# Side-chain swaps in a nanobody against a DUF3006 domain-containing protein

The target is a DUF3006 domain-containing protein: MLPDGTYTAIVDRIEDGIATLEVDTEDGLSALDIETAELPAEAQTADVVLEITVTDSALADVTPEPEETADRASEAQRRFDRLSKRPPQDDDT

The starting nanobody, numbered sequentially along its chain, is: QVQLQESGGGLVQAGGSLRLSCAVSGISIRRYWMYWYRQAPGKQRELVAIINPEGITHYADSAKGRFTISRDNTKNTVYLQMDNLKPEDTAVYYCNAVRLIFDYWGQGTQVTVSS

A model of the two together, with the target as the first chain:
Amino acid sequence: MLPDGTYTAIVDRIEDGIATLEVDTEDGLSALDIETAELPAEAQTADVVLEITVTDSALADVTPEPEETADRASEAQRRFDRLSKRPPQDDDT
Amino acid sequence: QVQLQESGGGLVQAGGSLRLSCAVSGISIRRYWMYWYRQAPGKQRELVAIINPEGITHYADSAKGRFTISRDNTKNTVYLQMDNLKPEDTAVYYCNAVRLIFDYWGQGTQVTVSS
């Protein structure tokens, strides 16, 4: 049961009209199941970062965070790309 | 709740092989970027290998040609096969799982390569 407050979460999966959110809390990972229709259209897919507000153990508000989504995805990709690259070799010189 | 448990470390002679495992519970690794890092005494932790959710891999130069990262999403486990080990590979090896805001680490397993 989540206390009232604002949290960062992600859309973990959507199945049978139910979206499962994984919520980052001080006590660890929590899950929240909601109807998919409660999410904005752009958040009705996995791997979207959300800011959510919980009131009385229920979802009161949802805001997608597209910049955070992109920044987090880009960081993972940058680690990946950095390992794939050798130090620059000047093939043109 | 979420646990990454490394195993397979130990003492091995130079030229030998070890297979490390990272068994994960509390999450499904299917959509996670999985990493192996290592840290030798007195040195900074360094990235050794990556496998992305699609199964594509990359390696640090020090590991290329000798180490192979792999994942088995059915067993929720990631592996690091280490061949032709050298004394400079001696370190604590850590598994790391990342998905967007979530970033989880194991406690590490010691690998010691004697000459």
């Amino acid at each position: 049961m989540l206390p009232d407050g604002t949290y960062t979460a992600i859309v973990d999966r959507i199945e049978d009209g139910i979206a499962t959110l994984e919520v980052d809390t001080e006590d660890g990972l929590s899950a929240l199941d909601i109807e998919t229709a409660e999410l904005p259209a752009e958040a009705q897919t996995a791997d979207v970062v959300l800011e959510i507000t919980v009131t009385d153990s229920a979802l009161a508000d949802v805001t997608p965070e597209p910049e955070e989504t992109a920044d987090r995805a880009s960081e993972a990709q940058r680690r990946f790309d950095r390992l794939s690259k050798r130090p620059p070799q000047d093939d043109d010189t | 709740q979420v646990q990454l448990q490394e195993s397979g470390g130990g003492l091995v002679q130079a030229g030998g092989s070890l297979r490390l495992s990272c068994a994960v519970s509390g999450i499904s690794i299917r959509r996670y970027w999985m990493y192996w890092y290592r840290q030798a005494p007195g040195k900074q932790r360094e990235l050794v290998a990556i496998i992305n959710p699609e199964g594509i891999t990359h390696y640090a130069d020090s590991a290329k040609g000798r180490f192979t990262i792999s994942r088995d999403n059915t067993k929720n486990t990631v592996y690091l096969q280490m061949d032709n080990l050298k004394p400079e590979d001696t370190a604590v090896y850590y598994c790391n799982a990342v998905r967007l805001i979530f970033d989880y680490w194991g406690q590490g397993t010691q690998v010691t390569v004697s000459s």

All structures here are computer models, and the effects on binding are predicted from them rather than measured.

## Y35->N and Y104->N

Together, Y35->N in CDR1 and Y104->N in CDR3 are predicted to stabilize the complex. Binder Y35 lies against target R79 and binder Y104 grazes target L29, whereas neither asparagine keeps a steady contact. Elsewhere, binder Y37 loses its hydrogen bond to target R79, and binder H58 gains one to the backbone of target F80. Removing bulk may let the nanobody settle differently, though neither swap can be credited alone. Both are carried forward.

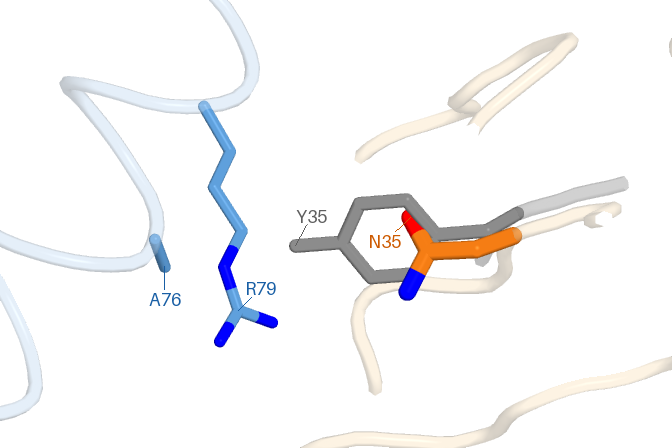
Y35->N beside target A76 and R79, with the old side chain gray, the new one orange and target residues blue. Only one of the repeated predictions is pictured each time, with dashes for its possible hydrogen bonds; the description keeps to bonds found in a majority of the models.

## W33->F and R99->K

Pairing W33->F in CDR1 with R99->K in CDR3 is predicted to destabilize the complex sharply. Binder W33 rests on the helical target residues A76, Q77 and F80. Binder R99 touches target I10, forms salt bridges with D12 and D47, and hydrogen-bonds to the D12 backbone. The swaps look conservative, but phenylalanine offers less surface and lysine fewer hydrogen-bond donors. The variant cannot be placed reliably on the target and is dropped.

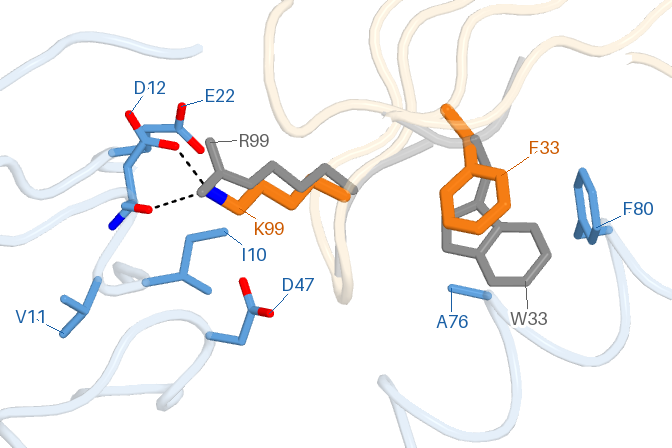
W33->F and R99->K with target I10, D12, D47, A76 and F80.

## R99->E

On its own, R99->E is predicted to destabilize the complex severely. It puts a negative charge where the binder's arginine pairs with target D12 and D47. No dependable binding geometry emerges, plausibly because attraction to these acidic residues turns into repulsion. The best design so far keeps R99.

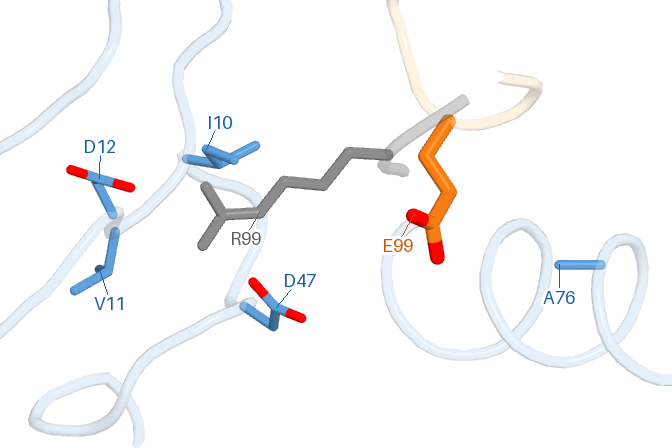
R99->E, overlaid on the earlier design's pose, near target I10, D12 and D47.

## H58->N

The CDR2 swap H58->N is predicted to stabilize the complex. The histidine hydrogen-bonds to the backbone of target F80 and L83 and lies against F80, L83, S84 and K85. Asparagine retains the bond to target F80 and the packing with F80 and L83. A smaller footprint does not by itself explain the gain, although a compact polar group may fit more comfortably beside the helix end. N58 joins the best design so far.

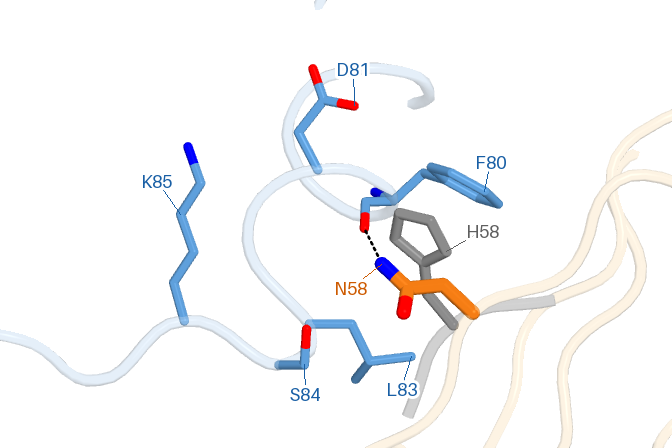
H58->N next to target F80, L83, S84 and K85.

## I50->R and V98->W

A large destabilization is predicted when I50->R in CDR2 accompanies V98->W in CDR3. Binder I50 nestles against target R79, F80 and L83, while binder V98 only brushes R79. Arginine would bring positive charge to a largely nonpolar patch beside target R79, and tryptophan could crowd the same area. Either might be responsible, since the variant yields no trustworthy arrangement to inspect. Neither is kept.

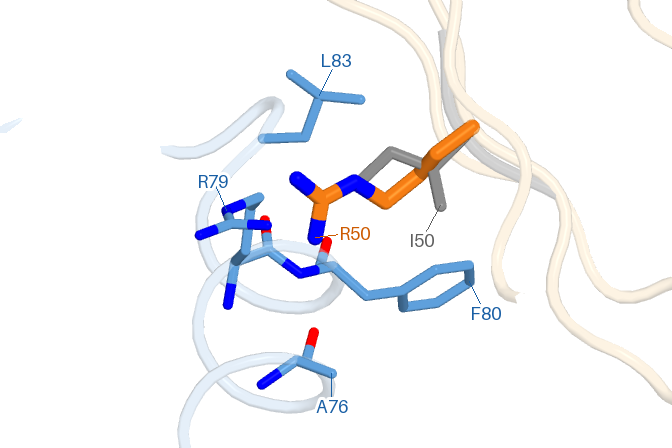
I50->R, superimposed on the earlier design's pose, with target R79, F80 and L83.

## W33->Q and L100->H

The variant with W33->Q and L100->H is predicted to destabilize the complex greatly. Binder L100, in CDR3, sits among target I10, D47, V49 and R72, and binder W33 covers the target helix around F80. Both swaps make a hydrophobic contact more polar, which probably weakens packing. The bound orientation is uncertain, and the best design so far stands.

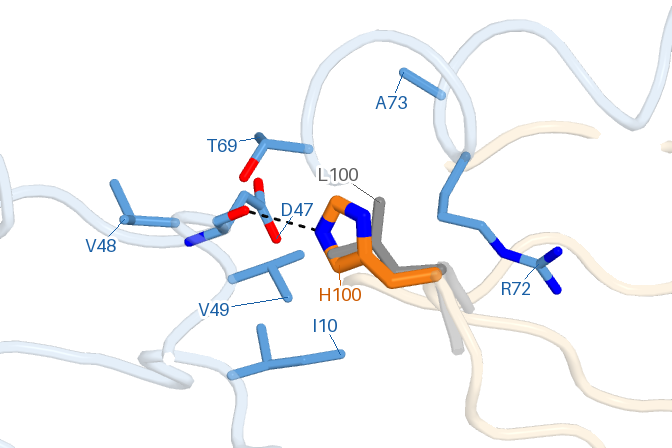
L100->H among target I10, D47, V49 and R72.

## I50->W

The single swap I50->W is predicted to destabilize the complex strongly. Tryptophan still reaches target F80 and L83 but gives up isoleucine's contact with R79. The losses spread: binder W33 leaves target Q77, binder I56 leaves target F80, and binder N58 loses its hydrogen bond to the F80 backbone. The large ring seems to push its neighbors out of place, suggesting that size matters here as well as hydrophobicity. I50 stays.

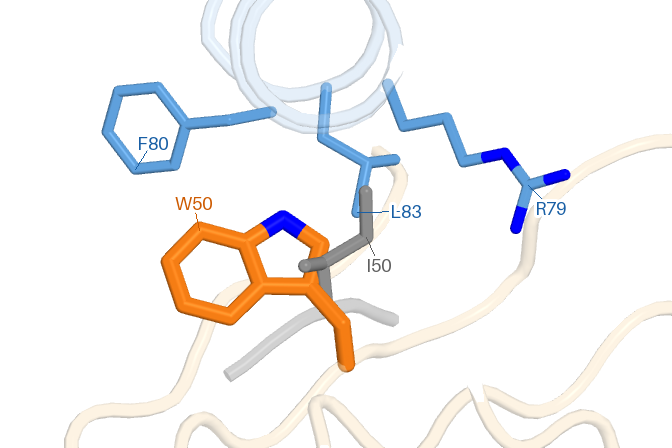
I50->W against target R79, F80 and L83.

## N58->L

With N58->L, the complex is predicted to be heavily destabilized, and no convincing bound structure results. Leucine is close to asparagine in size and could in principle touch target F80 and L83, but its side chain cannot hydrogen-bond to the F80 backbone as asparagine does. This edge of the target appears to prefer a polar partner. The binder retains N58.

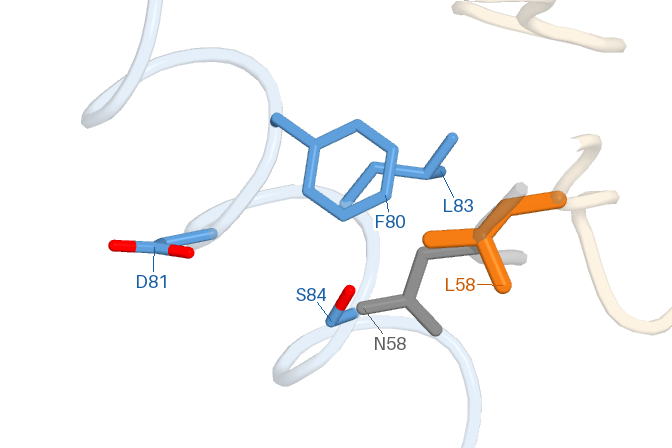
N58->L near target F80, D81, L83 and S84.

## W33->F

Taken alone, W33->F is predicted to destabilize the complex. Phenylalanine holds on to target A76 and F80 but no longer reaches Q77, and a new contact between binder N52 and target F80 apparently fails to compensate. The broader tryptophan ring likely covers this helix better, and it is retained. The loss is milder than when W33->F came with R99->K, hinting that lysine contributed there, although that variant also had H58.

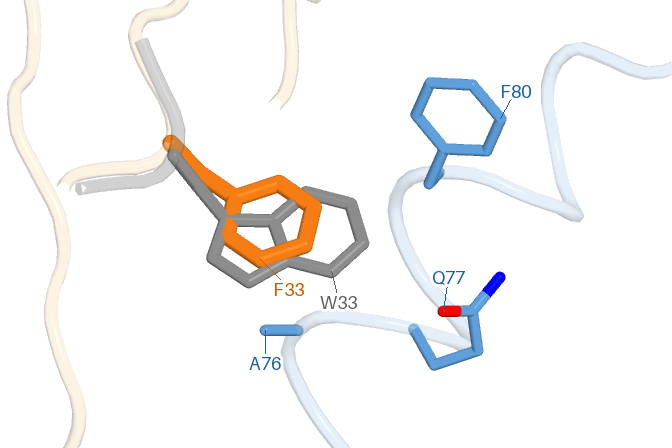
W33->F beside target A76, Q77 and F80.

## R31->Q and L100->F

Combining R31->Q in CDR1 with L100->F is predicted to destabilize the complex by a wide margin. Binder R31 only skims target D12, A46 and D47, though its charge may complement that acidic area. Phenylalanine may be too bulky for leucine's place between target I10, D47, V49 and R72. The variant has no reliable modelled fit and the two effects cannot be separated, so both swaps are left behind.

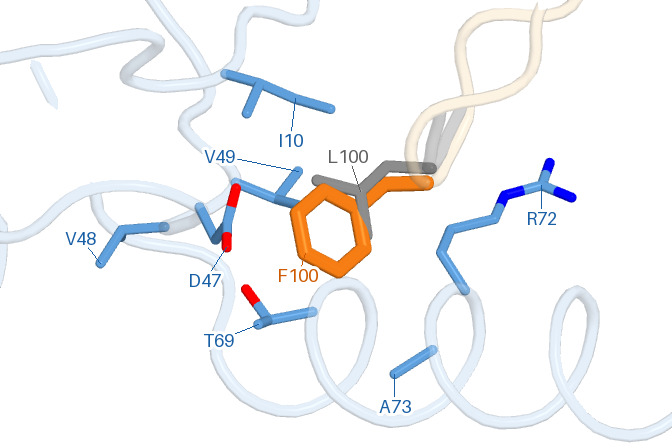
L100->F surrounded by target I10, D47, V49 and R72.

## I50->Q and F102->D

Severe destabilization is predicted for I50->Q together with F102->D. Binder F102, in CDR3, lies across target I10, E22, D24 and L29. Aspartate removes that ring and would bring a negative charge close to acidic side chains, while glutamine at binder position 50 would face nonpolar target F80 and L83. Both are plausible liabilities, but the variant's placement is unresolved. It is discarded.

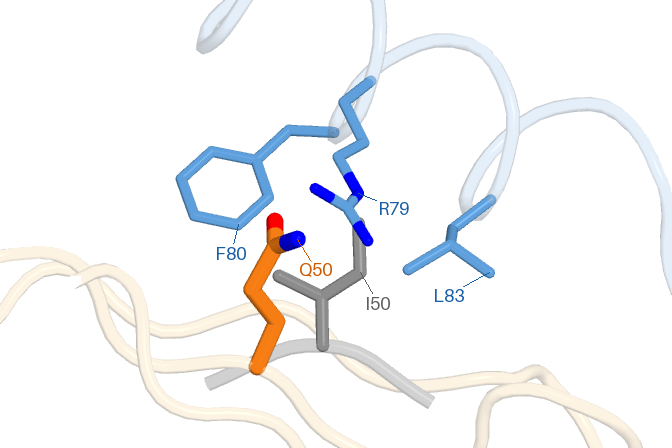
I50->Q facing target R79, F80 and L83.

## N58->Q and Y59->S

The CDR2 swaps N58->Q and Y59->S are predicted to leave the stability of the complex about unchanged. Glutamine loses the hydrogen bond to the target F80 backbone but touches S84 as well as F80 and L83. Binder position 59 has only glancing contact with target L83 as either residue. That particular hydrogen bond thus seems dispensable when a polar amide remains. With no clear gain, the best design so far keeps N58 and Y59.

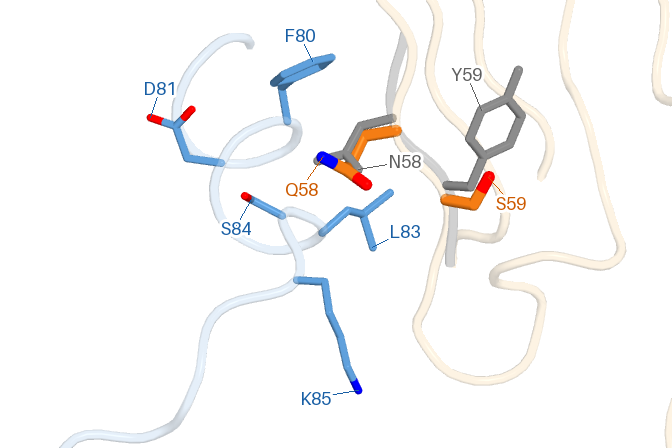
N58->Q and Y59->S with target F80, L83 and S84.

## T57->D and N58->W

Introducing T57->D and N58->W into CDR2 is predicted to destabilize the complex drastically. Binder T57 hardly reaches target F80, whereas binder N58 bonds to its backbone and lies against target L83. A bulky ring in place of the small amide could disrupt this fit, though the added charge may also matter. No well-defined complex emerges, and neither swap is adopted.

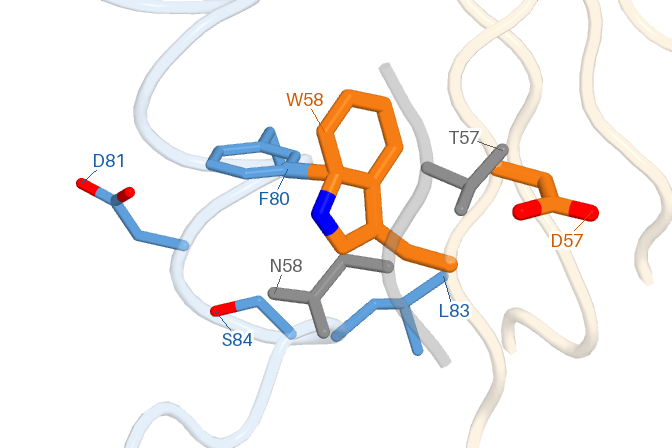
T57->D and N58->W near target F80, D81, L83 and S84.

## W33->V and R99->E

W33->V plus R99->E is predicted to destabilize the complex greatly, leaving its geometry in doubt. Valine is probably too short to span target A76, Q77 and F80, and glutamate again reverses the charge facing target D12 and D47. Because R99->E is already very damaging alone, this variant says little about valine. It is set aside.

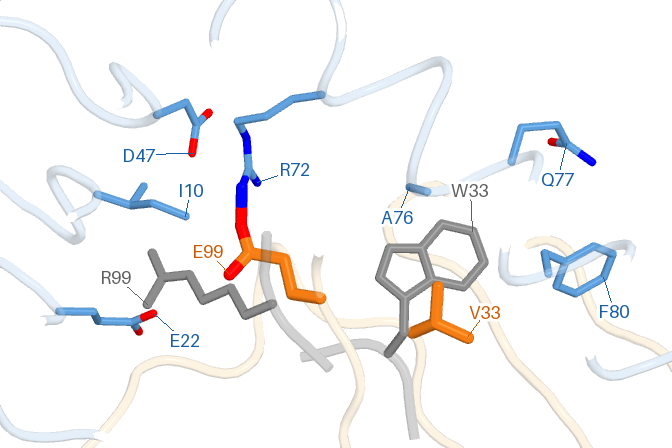
W33->V and R99->E with target I10, D47, A76, Q77 and F80.

## L100->E and F102->V

For L100->E with F102->V, the prediction is a strongly destabilized complex. Both original CDR3 residues contact target I10, with the leucine also reaching target V49 and the phenylalanine target L29. Glutamate would place a like charge near target D47, and valine would cover less of the strand surface. These explanations remain tentative without a credible bound model. The best design so far is unchanged.

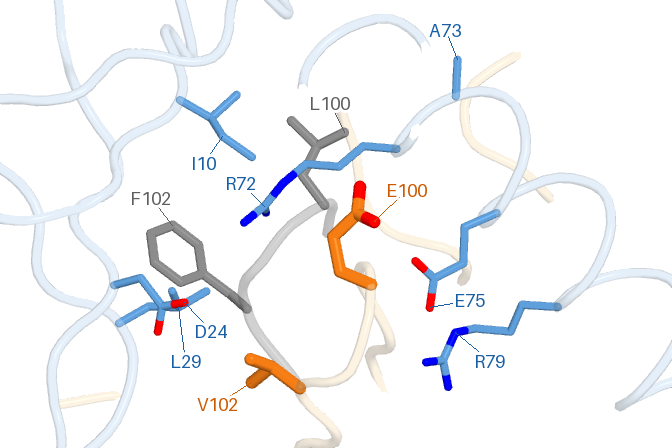
L100->E and F102->V near target I10, D24, L29 and R72.

## I56->R and N104->Y

I56->R in CDR2 and N104->Y in CDR3 are together predicted to stabilize the complex. Binder I56 leans on target F80, while the arginine only grazes F80 and Q89. The second swap restores the starting tyrosine and its faint contact with target L29. Such light contacts do not explain the improvement, and neither swap is tested alone. Both are kept.

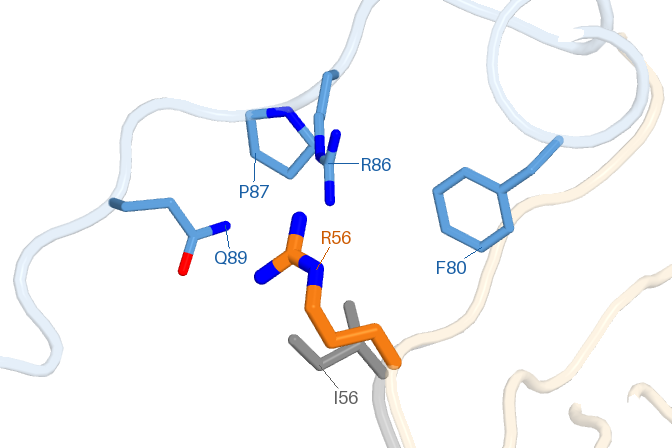
I56->R beside target F80, R86, P87 and Q89.

## The resulting design: Y35->N, I56->R and H58->N

The best design overall is: QVQLQESGGGLVQAGGSLRLSCAVSGISIRRYWMNWYRQAPGKQRELVAIINPEGRTNYADSAKGRFTISRDNTKNTVYLQMDNLKPEDTAVYYCNAVRLIFDYWGQGTQVTVSS

It is predicted to form a far more stable complex than the starting nanobody, and its interface is modelled with confidence. Binder position 104 is back to its original tyrosine.

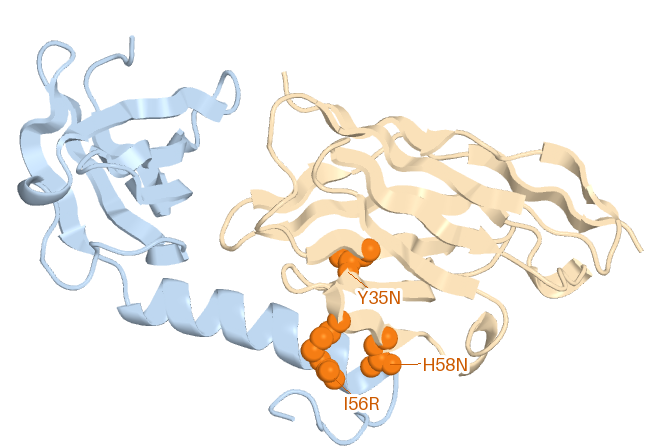
The whole final complex, with the target pale blue, the binder pale orange and the changed side chains N35, R56 and N58 as orange spheres.

## What this target wants from a binder

The predictions favor a CDR3 that combines positive charge with hydrophobic packing around target I10. Binder R99 pairs with target D12 and D47, L100 and I101 supply aliphatic contacts to target I10 and V49, and F102 extends an aromatic ring toward target L29. Charge reversal at 99 is strongly disfavored. The case for L100 and F102 rests on contacts and paired swaps, and that for I101 on contacts alone.

Along the target helix from A76 to L83, the predictions favor a broad tryptophan at binder position 33 and a compact hydrophobic isoleucine at 50, supported by framework L47. Position 58 appears to suit a modest polar amide: in the final model, N58 hydrogen-bonds to target S84 and the F80 backbone. A smaller ring at 33, a bulky one at 50 and leucine at 58 are all best avoided.

The predicted gains come from variants that leave the main hydrophobic contacts and salt bridges in place while adjusting the binder positions around them, such as 35, 56 and 58.